# Substitutions in a nanobody designed against NosL

The target is NosL, a nitrous oxide reductase accessory protein from Rummeliibacillus; the sequence used may cover only one domain. The site consists mostly of loops, bordered by helices.

Target sequence: MPENTDCAFCNMVVYQQNVPLGVFSAQAIKKTGKVVYYDDISCLLYDEVKNRETNKKYVRDYKTLNWVQAEKATYVKTSLTSPMDDGYIYFAKEVEAKNYIAKHLGTKIVPFQAVQKESVQKYQ

The starting binder is a 116-residue nanobody (VHH): QVQLQESGGGLVQPGGSLRLSCAASGDISRFFRMGWYRQSPGKQRELVATILRSGRIIHVYSVKGRFTISRENAKNAWYLQMNSLKPEDTGVYYCHAFDKNGRNSWGQGTQVTVSS

Predicted starting complex, target first:
């Protein structure tokens, strides 16, 4: 990810993986082949609805910070302060998500479809 | 479109304080984020602090503990209290807002200069 990258939708800075807020970042590949970045999955999904697009999209594995396909990630709803205030973090492996929720009260695994619904519904 | 106007910039000695104000022409309760950016000469604009819709706050690390962001919905305004100012805080400070329709609004900027 380039330095000084702004979110393709909200223009807030997208933080690098070595900064605490970087765990929330998301990536899309537009049909033109252009790679764009978002401060979190909620901003990405709202941008897709506003533009009537469906792109290849990736989120950061919370454990490794590697990019994983957004539809294949396991999502955890948390009380962490995320850029769009939804508190989602992402895991490549469901077992790591289960380990996280076992250690953090009030967190839960949610399906991607619930993330999609919340990301769009609250902006209507 | 909502208009934003900064005020409260100026010249101050190191260790001093300033309070910046951002006045909005419309209802700020509809914003998802409202905050402050700054730009030093020859550098890119950087985030200083922002208030999220929940009221939770994000600060850049270099200002944590010295700057406090706040808002007054009734006055359609938000503020940056800057304490313990340092020369490296010198720059143009912009207020910024992001609404539910995906619109970004920026102020014109106010100069802050920290020097003896």
């Amino acid at each position: 990810m380039p330095e000084n990258t702004d979110c393709a939708f909200c223009n807030m800075v997208v933080y690098q993986q070595n900064v605490p807020l970087g765990v929330f970042s998301a990536q899309a590949i537009k049909k033109t082949g252009k790679v764009v970045y978002y401060d979190d999955i909620s901003c990405l999904l709202y941008d897709e609805v506003k533009n009537r697009e469906t792109n290849k999209k990736y989120v950061r594995d919370y454990k490794t910070l590697n990019w994983v396909q957004a539809e294949k990630a396991t999502y955890v709803k948390t009380s962490l302060t995320s850029p769009m205030d939804d508190g989602y973090i992402y895991f490549a492996k469901e077992v790591e998500a289960k380990n996280y929720i076992a250690k953090h009260l009030g967190t839960k695994i949610v399906p991607f479809q619930a993330v999609q619904k919340e990301s769009v519904q609250k902006y209507q | 479109q909502v208009q934003l106007q900064e005020s409260g910039g100026g010249l101050v000695q190191p260790g001093g304080s300033l309070r910046l104000s951002c006045a909005a022409s419309g209802d700020i309760s509809r914003f998802f984020r409202m905050g402050w950016y700054r730009q030093s000469p020859g550098k890119q604009r950087e985030l200083v602090a922002t208030i999220l819709r929940s009221g939770r706050i994000i600060h850049v690390y270099s200002v944590k503990g010295r700057f406090t962001i706040s808002r007054e919905n009734a006055k359609n305004a938000w503020y940056l209290q800057m304490n313990s100012l340092k020369p490296e805080d010198t720059g143009v400070y912009y207020c910024h807002a992001f609404d539910k329709n995906g619109r970004n609004s920026w102020g014109q900027g106010t100069q802050v200069t920290v020097s003896s």

Both chains are numbered sequentially, without an antibody numbering scheme. All structures and binding changes here are computed predictions, not experimental observations.

Initially, the binder's CDR1 reaches target Cys10, Met12, Asp39, Pro83 and Tyr123, its CDR2 lies along the target loop from Ser79 to Asp85, and its CDR3 meets target Phe9, Cys10, Asn11 and Met84. Each mutant is made from, and compared with, the best design so far, called the incumbent.

## F32I

F32I is flagged as probably indistinguishable from the incumbent in predicted binding. In CDR1, the binder's Phe32 rests against target Tyr123, and isoleucine does the same, suggesting that this nonpolar contact needs no aromatic ring. The starting design stays.

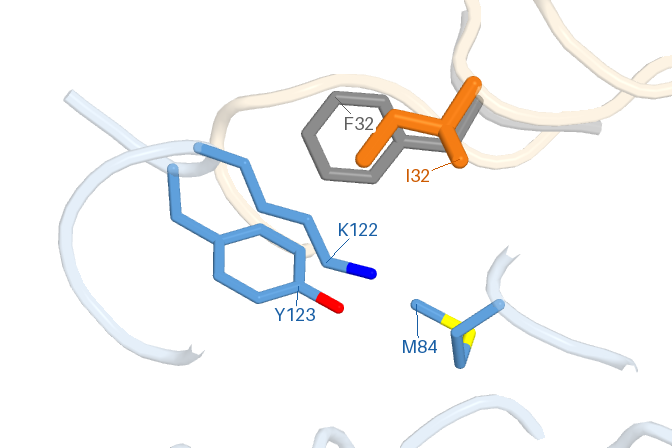
F32I near target Met84, Lys122 and Tyr123, with the old side chain gray, the new one orange and target residues blue. Dashes in these pictures mark polar contacts in a single prediction; the discussion ignores those that don't recur across predictions.

## R33K and R56K

Under R33K and R56K, the interface is predicted to become stronger. In CDR1, Lys33 keeps the arginine's salt bridge to target Asp39, its hydrogen bond to the Pro83 backbone and its contacts with Cys10 and Met12, while adding Met84. In CDR2, Lys56 still touches target Thr81 and pairs with Asp85, but gives up backbone hydrogen bonds to Ser79 and Leu80.

Elsewhere, binder Thr50 meets target Met12, and binder His96 and Asn104 hydrogen-bond to the backbone of target Cys10 and Phe9, respectively. This mutant alone cannot apportion the gain, and both substitutions are carried forward.

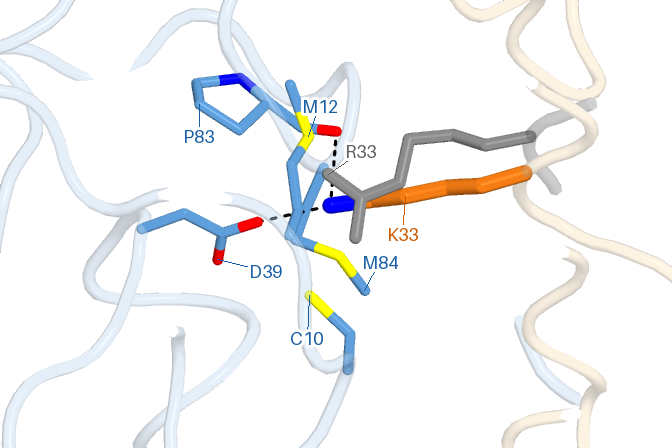
R33K among target Cys10, Met12, Asp39, Pro83 and Met84.

## L52R

The binder with L52R is expected to bind far less avidly than the incumbent. Leu52 in CDR2 lies against target Asp85. Arginine could in principle pair with that carboxylate, but the mutant yields no reliable complex, perhaps because the longer side chain does not fit. Leucine is retained.

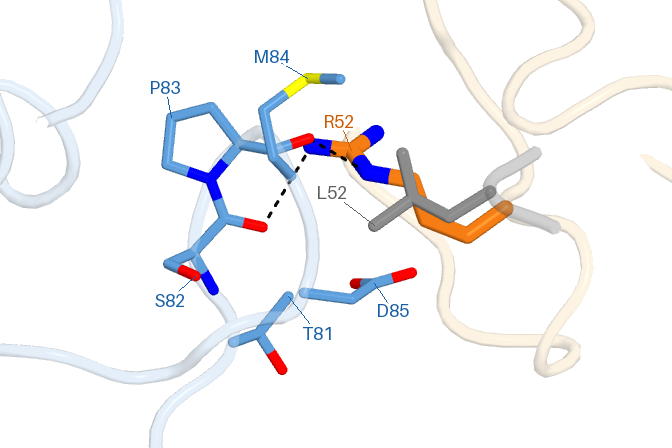
L52R beside the target loop from Thr81 to Asp85.

## L52K

The L52K mutant, built from the same incumbent, is predicted to be much the weaker binder. Lysine is slimmer than arginine, yet no dependable arrangement replaces the leucine's contact with target Asp85. A nearby acid is evidently not enough to make this position suit a cation, and the substitution is dropped.

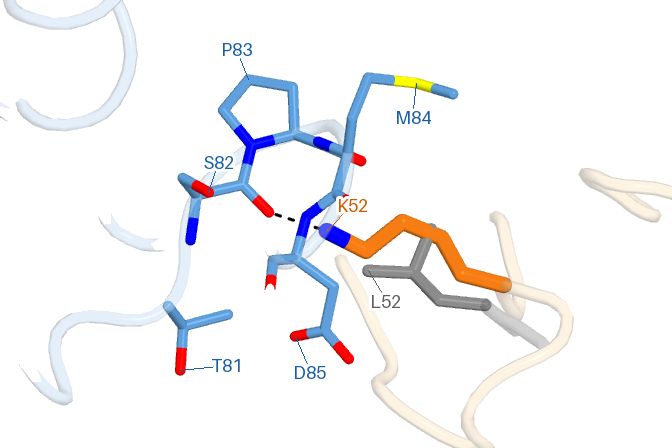
L52K with target Thr81, Ser82, Pro83, Met84 and Asp85.

## L52F

What L52F produces in the model is far weaker binding. Phenylalanine preserves the hydrophobic character of the leucine beside target Asp85, but the binder again cannot be placed with confidence. Charge alone therefore cannot account for the results here, and size or shape probably matters. Leu52 stays.

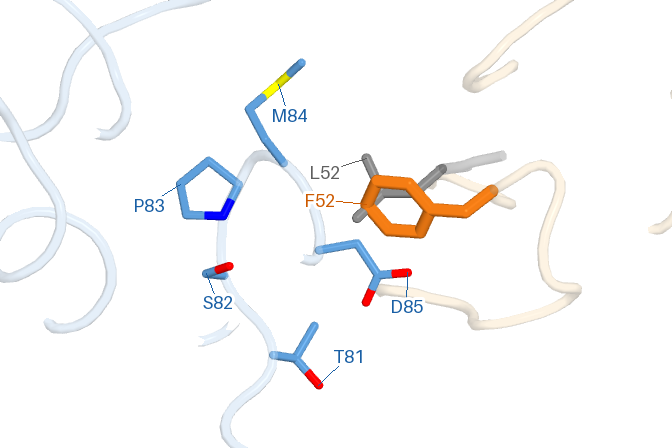
L52F next to target residues Thr81 through Asp85.

## F32D

For the F32D mutant, the predicted strength of binding shrinks. Aspartate only grazes target Tyr123, which the phenylalanine lay against. Although binder Lys56 gains contact with target Asp85, binder His96 and Lys100 lose hydrogen bonds to target Cys10 and Tyr46, and binder Asn104 parts from Cys10. A short, charged side chain seems a poor partner for this aromatic surface, and it is not kept.

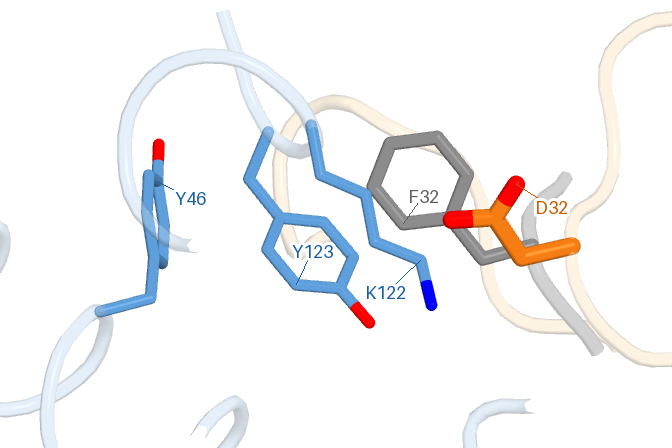
F32D near target Tyr46, Lys122 and Tyr123.

## G102D

G102D is flagged as probably looser than the incumbent in modelled binding. Gly102 in CDR3 makes only glancing contact with target Phe9, and the mutant has no trustworthy placement. The loop may need glycine's flexibility or small size, though the contacts do not settle this. Glycine remains.

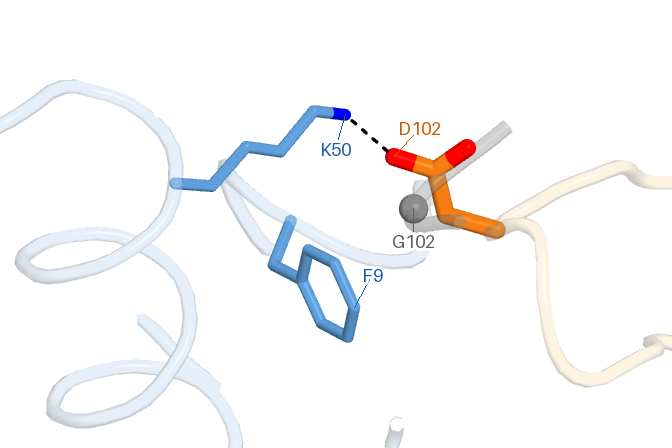
G102D with target Phe9 and Lys50.

## K33R

Under K33R, the computed interface becomes weaker. Restoring arginine preserves the salt bridge to target Asp39 and the hydrogen bond to Pro83, but forfeits Met84. Binder Phe32 gains target Lys122, whereas binder Thr50 leaves Met12 and the hydrogen bonds from binder His96 and Lys100 to target Cys10 and Tyr46 disappear.

This reversal isolates position 33 and supports keeping lysine. Its smaller charged group may let the neighboring binder residues sit closer.

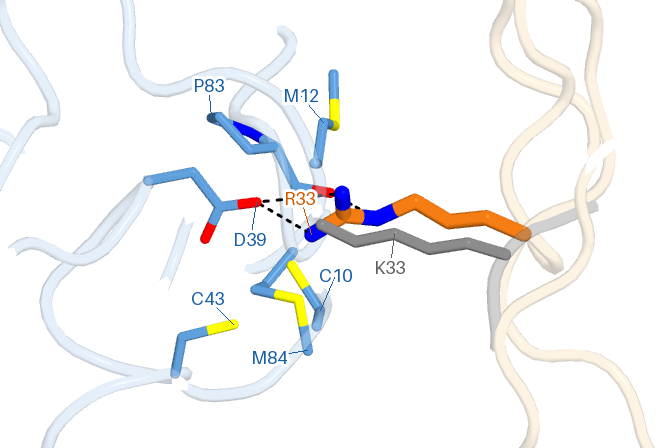
K33R among target Cys10, Met12, Asp39, Cys43, Pro83 and Met84.

## K33W

The binder with K33W should, by prediction, bind far less avidly than the incumbent, and no credible complex emerges. Tryptophan cannot reproduce the lysine's salt bridge to target Asp39, and its rigid ring probably crowds the space among Cys10, Met12 and Met84. Lys33 is retained.

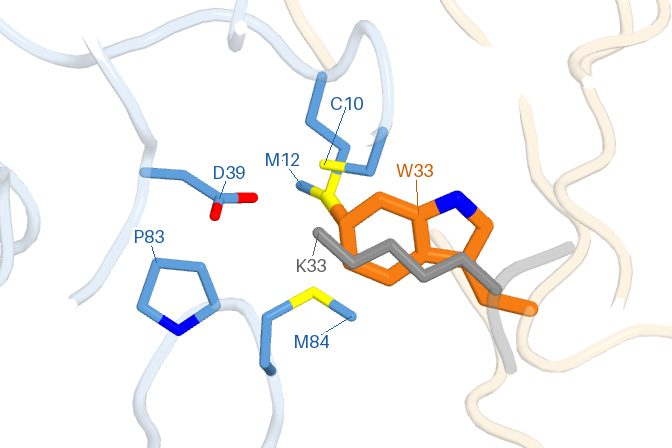
K33W with target Cys10, Met12, Asp39, Pro83 and Met84.

## N101W

The N101W mutant is modelled as neither stronger nor weaker than the incumbent. Asn101 in CDR3 brushes target Tyr46 and Lys50. Trp101 hydrogen-bonds to Lys50 through its backbone, and binder Phe32 gains target Lys122. The indole itself finds no clear partner, which may explain the lack of benefit. The incumbent stands.

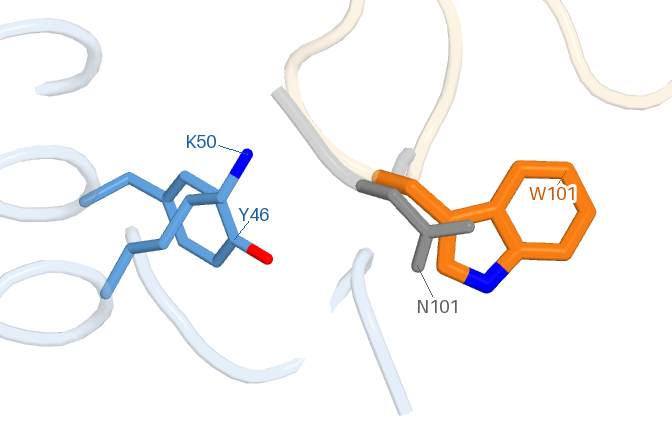
N101W beside target Tyr46 and Lys50.

## L52F, R53S and F98K

Together, L52F, R53S and F98K produce far weaker predicted binding, with no reliable docking geometry. In the incumbent, Leu52 contacts target Asp85, its CDR2 neighbor Arg53 skims Lys122, and Phe98 in CDR3 lies against Phe9 and Cys10. Lysine seems ill suited to that nonpolar patch, but L52F alone is already very unfavorable, so the other two substitutions cannot be judged. None is adopted.

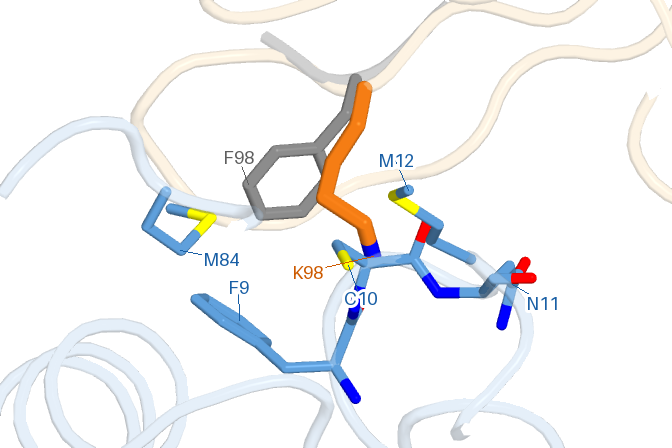
F98K, laid onto the earlier design's pose, with target Phe9, Cys10, Asn11, Met12 and Met84.

## L52G and G102F

For the mutant with L52G and G102F, the expected strength of binding shrinks sharply, and its placement is uncertain. L52G removes the side chain that meets target Asp85, while G102F adds bulk where glycine just reaches target Phe9. Either could be responsible, and both are discarded.

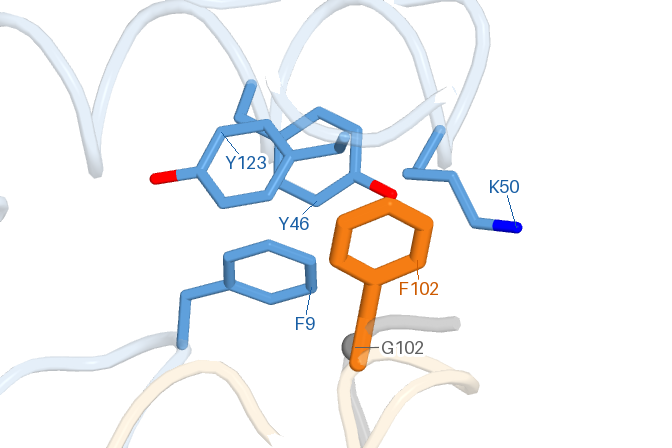
G102F, laid onto the earlier design's pose, with target Phe9, Tyr46, Lys50 and Tyr123.

## I58M

I58M is flagged as probably much looser than the incumbent in computed binding. Ile58 in CDR2 touches target Met12 and Thr81, whereas the methionine mutant has no dependable bound structure. The stiffer, branched isoleucine may support the local shape better, but the contacts do not explain so large a loss. Isoleucine stays.

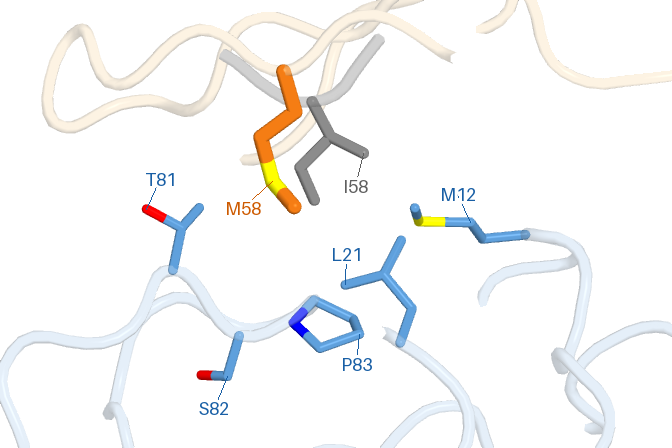
I58M, laid onto the earlier design's pose, with target Met12, Leu21, Thr81, Ser82 and Pro83.

## R30S

Under R30S, the interface is expected to become stronger. Neither arginine nor serine at this CDR1 position makes sustained contact with the target. Elsewhere, the backbone of binder Ser54 gains a hydrogen bond to target Asp85, and binder Ile58 leaves Thr81. The effect is presumably indirect, through loop shape or overall charge. This mutant becomes the incumbent.

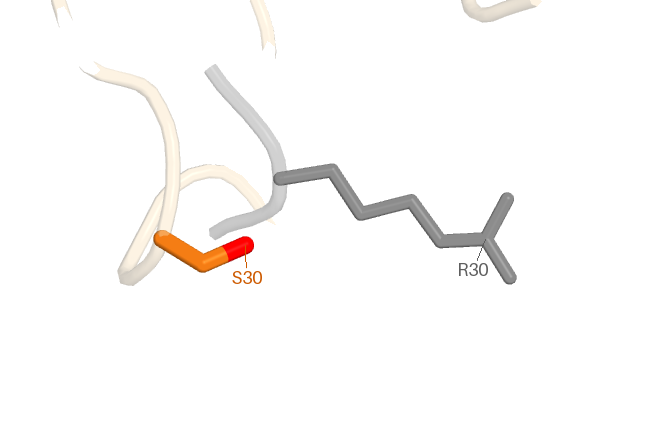
R30S, with no target residue close enough to be drawn.

## T50Y

The binder with T50Y is predicted to bind more avidly than the incumbent. Both side chains at this CDR2 position touch target Met12, but an aromatic ring offers methionine a broader surface, which may account for the gain. Binder Ile58 relinquishes Met12, and the binder's framework Tyr37 gains a hydrogen bond to the target Val13 backbone. Tyr50 is carried forward.

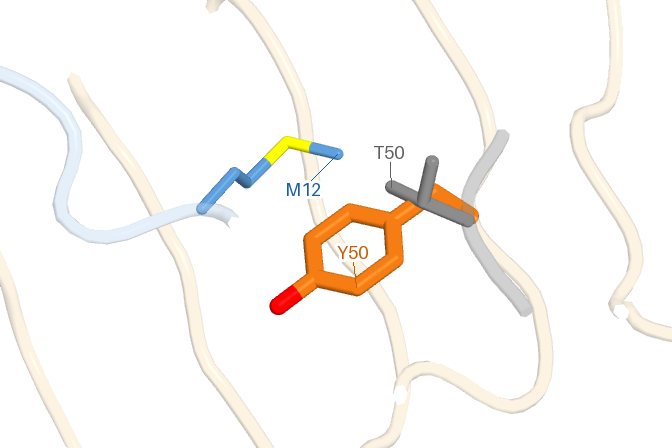
T50Y beside target Met12.

## F32I, S54G and K56N

The mutant combining F32I, S54G and K56N is modelled as the stronger binder. Position 32 trades target Tyr46 and Lys122 for Met84 and Tyr123. In CDR2, Gly54 loses the serine's side-chain hydrogen bond to target Asp85 but keeps the backbone one. Lys56 had touched target Thr81 and bonded to the Ser79 backbone; Asn56 instead lies against Asp85 and hydrogen-bonds to it.

Binder Leu52 also gains target Pro83, while binder Phe98 loses Met84. Asparagine may take over the serine's role, although no single substitution can be credited from this comparison. All three are kept.

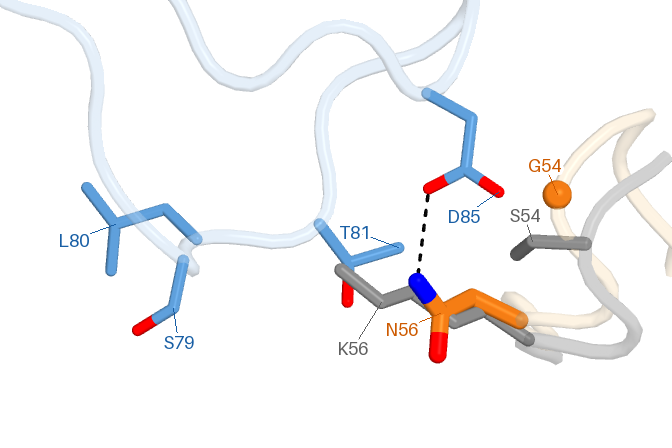
K56N and S54G with target Ser79, Leu80, Thr81 and Asp85.

## N56K

What N56K produces is far weaker computed binding. The reversal removes the asparagine that touches and hydrogen-bonds to target Asp85, and no convincing complex results. Lysine is accommodated in earlier designs that have Ser54, so the short amide may matter especially once glycine occupies that position. Asn56 remains.

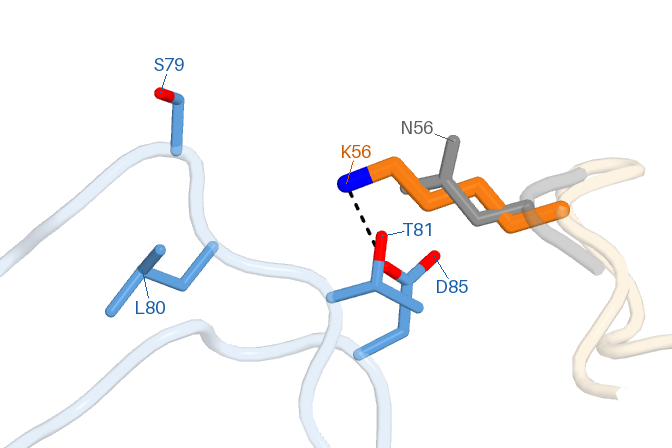
N56K with target Ser79, Leu80, Thr81 and Asp85.

## R53Y

For the R53Y mutant, the predicted strength of binding grows. In this incumbent, Arg53 forms a salt bridge with target Asp86 and hydrogen-bonds to Tyr123 and the Met84 backbone, but it also sits close to the like charge of Lys122. Tyrosine gives up those polar interactions, keeps contact with Lys122 and Tyr123, and hydrogen-bonds to the Lys122 backbone. Relief of repulsion plausibly outweighs the lost salt bridge. Tyr53 is adopted.

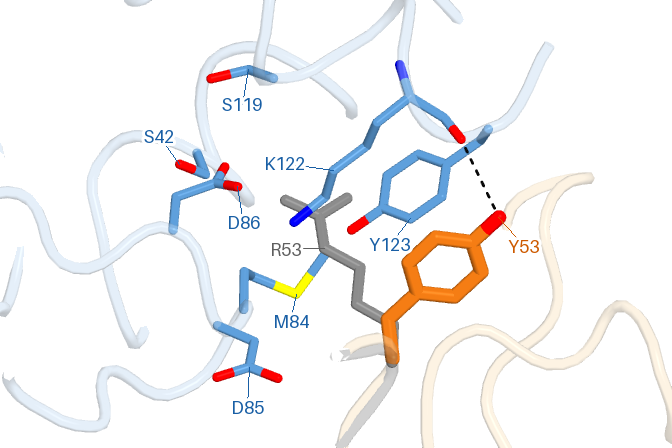
R53Y among target Ser42, Met84, Asp85, Asp86, Ser119, Lys122 and Tyr123.

## Y50T and L52F

The pair Y50T and L52F is flagged as probably much looser than the incumbent in predicted binding. Thr50 fails to hold the tyrosine's contact with target Met12. Phe52 adds target Met84 to the leucine's Pro83 and Asp85, but binder Ile32 and Lys33 both lose Met84, and Ile32 also loses Tyr46. The larger ring may displace CDR1. Both substitutions agree with earlier preferences, but their shares of the loss are unresolved, and neither is kept.

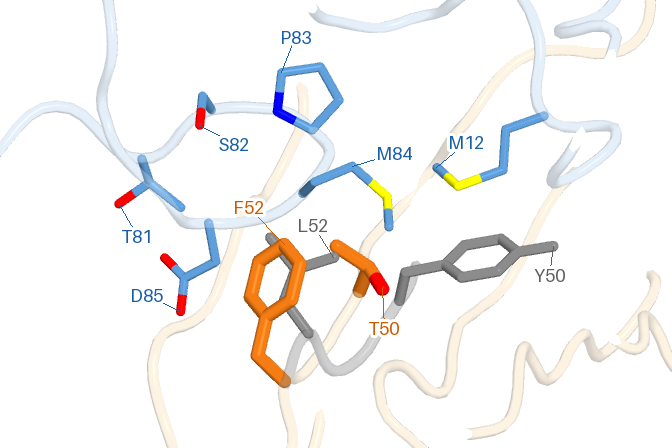
L52F and Y50T with target Met12 and the loop from Thr81 to Asp85.

## The resulting design

The best design overall is the R53Y mutant, which differs from the start by R30S, F32I, R33K, T50Y, R53Y, S54G and R56N. It is predicted to bind far better than the starting nanobody, through a confidently modelled interface.

Its sequence: QVQLQESGGGLVQPGGSLRLSCAASGDISSFIKMGWYRQSPGKQRELVAYILYGGNIIHVYSVKGRFTISRENAKNAWYLQMNSLKPEDTGVYYCHAFDKNGRNSWGQGTQVTVSS

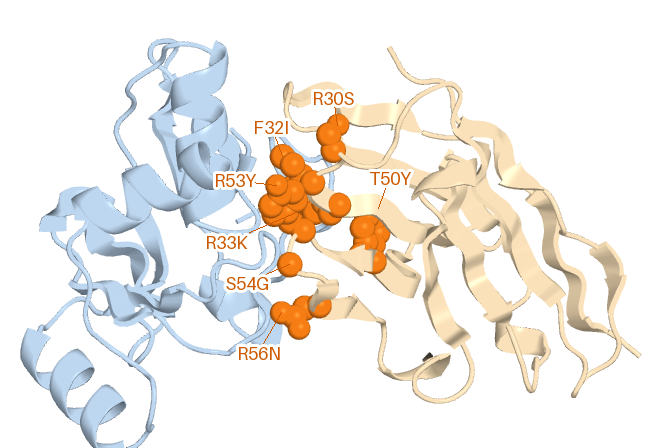
The final complex, with the target pale blue, the binder pale orange and the side chains that differ from the start as orange spheres.

## What the predictions favor

In CDR1, the predictions favor lysine over arginine or tryptophan at binder position 33, where it pairs with target Asp39 amid Cys10, Met12 and Met84. Position 32 suits a hydrophobic side chain, isoleucine or phenylalanine, near target Tyr123. Serine is preferred to arginine at position 30, apparently for indirect reasons.

In CDR2, they favor tyrosine at 50 against target Met12, and tyrosine at 53 against target Lys122 and Tyr123. Target Asp85 is best served by neutral partners: Leu52, the backbone of Gly54 and the amide of Asn56. Isoleucine is preferred at 58, beside target Thr81.

In CDR3, binder His96, Phe98 and Asn104 engage the target loop from Phe9 to Asn11, and Lys100 reaches Tyr46, Lys50 and Tyr123. Binder framework residues add contacts with target Asn4, Asp6, Asn11 and Val13. None of these binder positions is varied alone, so their preferences remain open.

The predictions argue against aspartate at binder position 32, larger or positively charged replacements for Leu52, lysine at 56 alongside Gly54, methionine at 58 and aspartate in place of Gly102. Across this site, they appear to reward a close fit more than an additional opposite charge.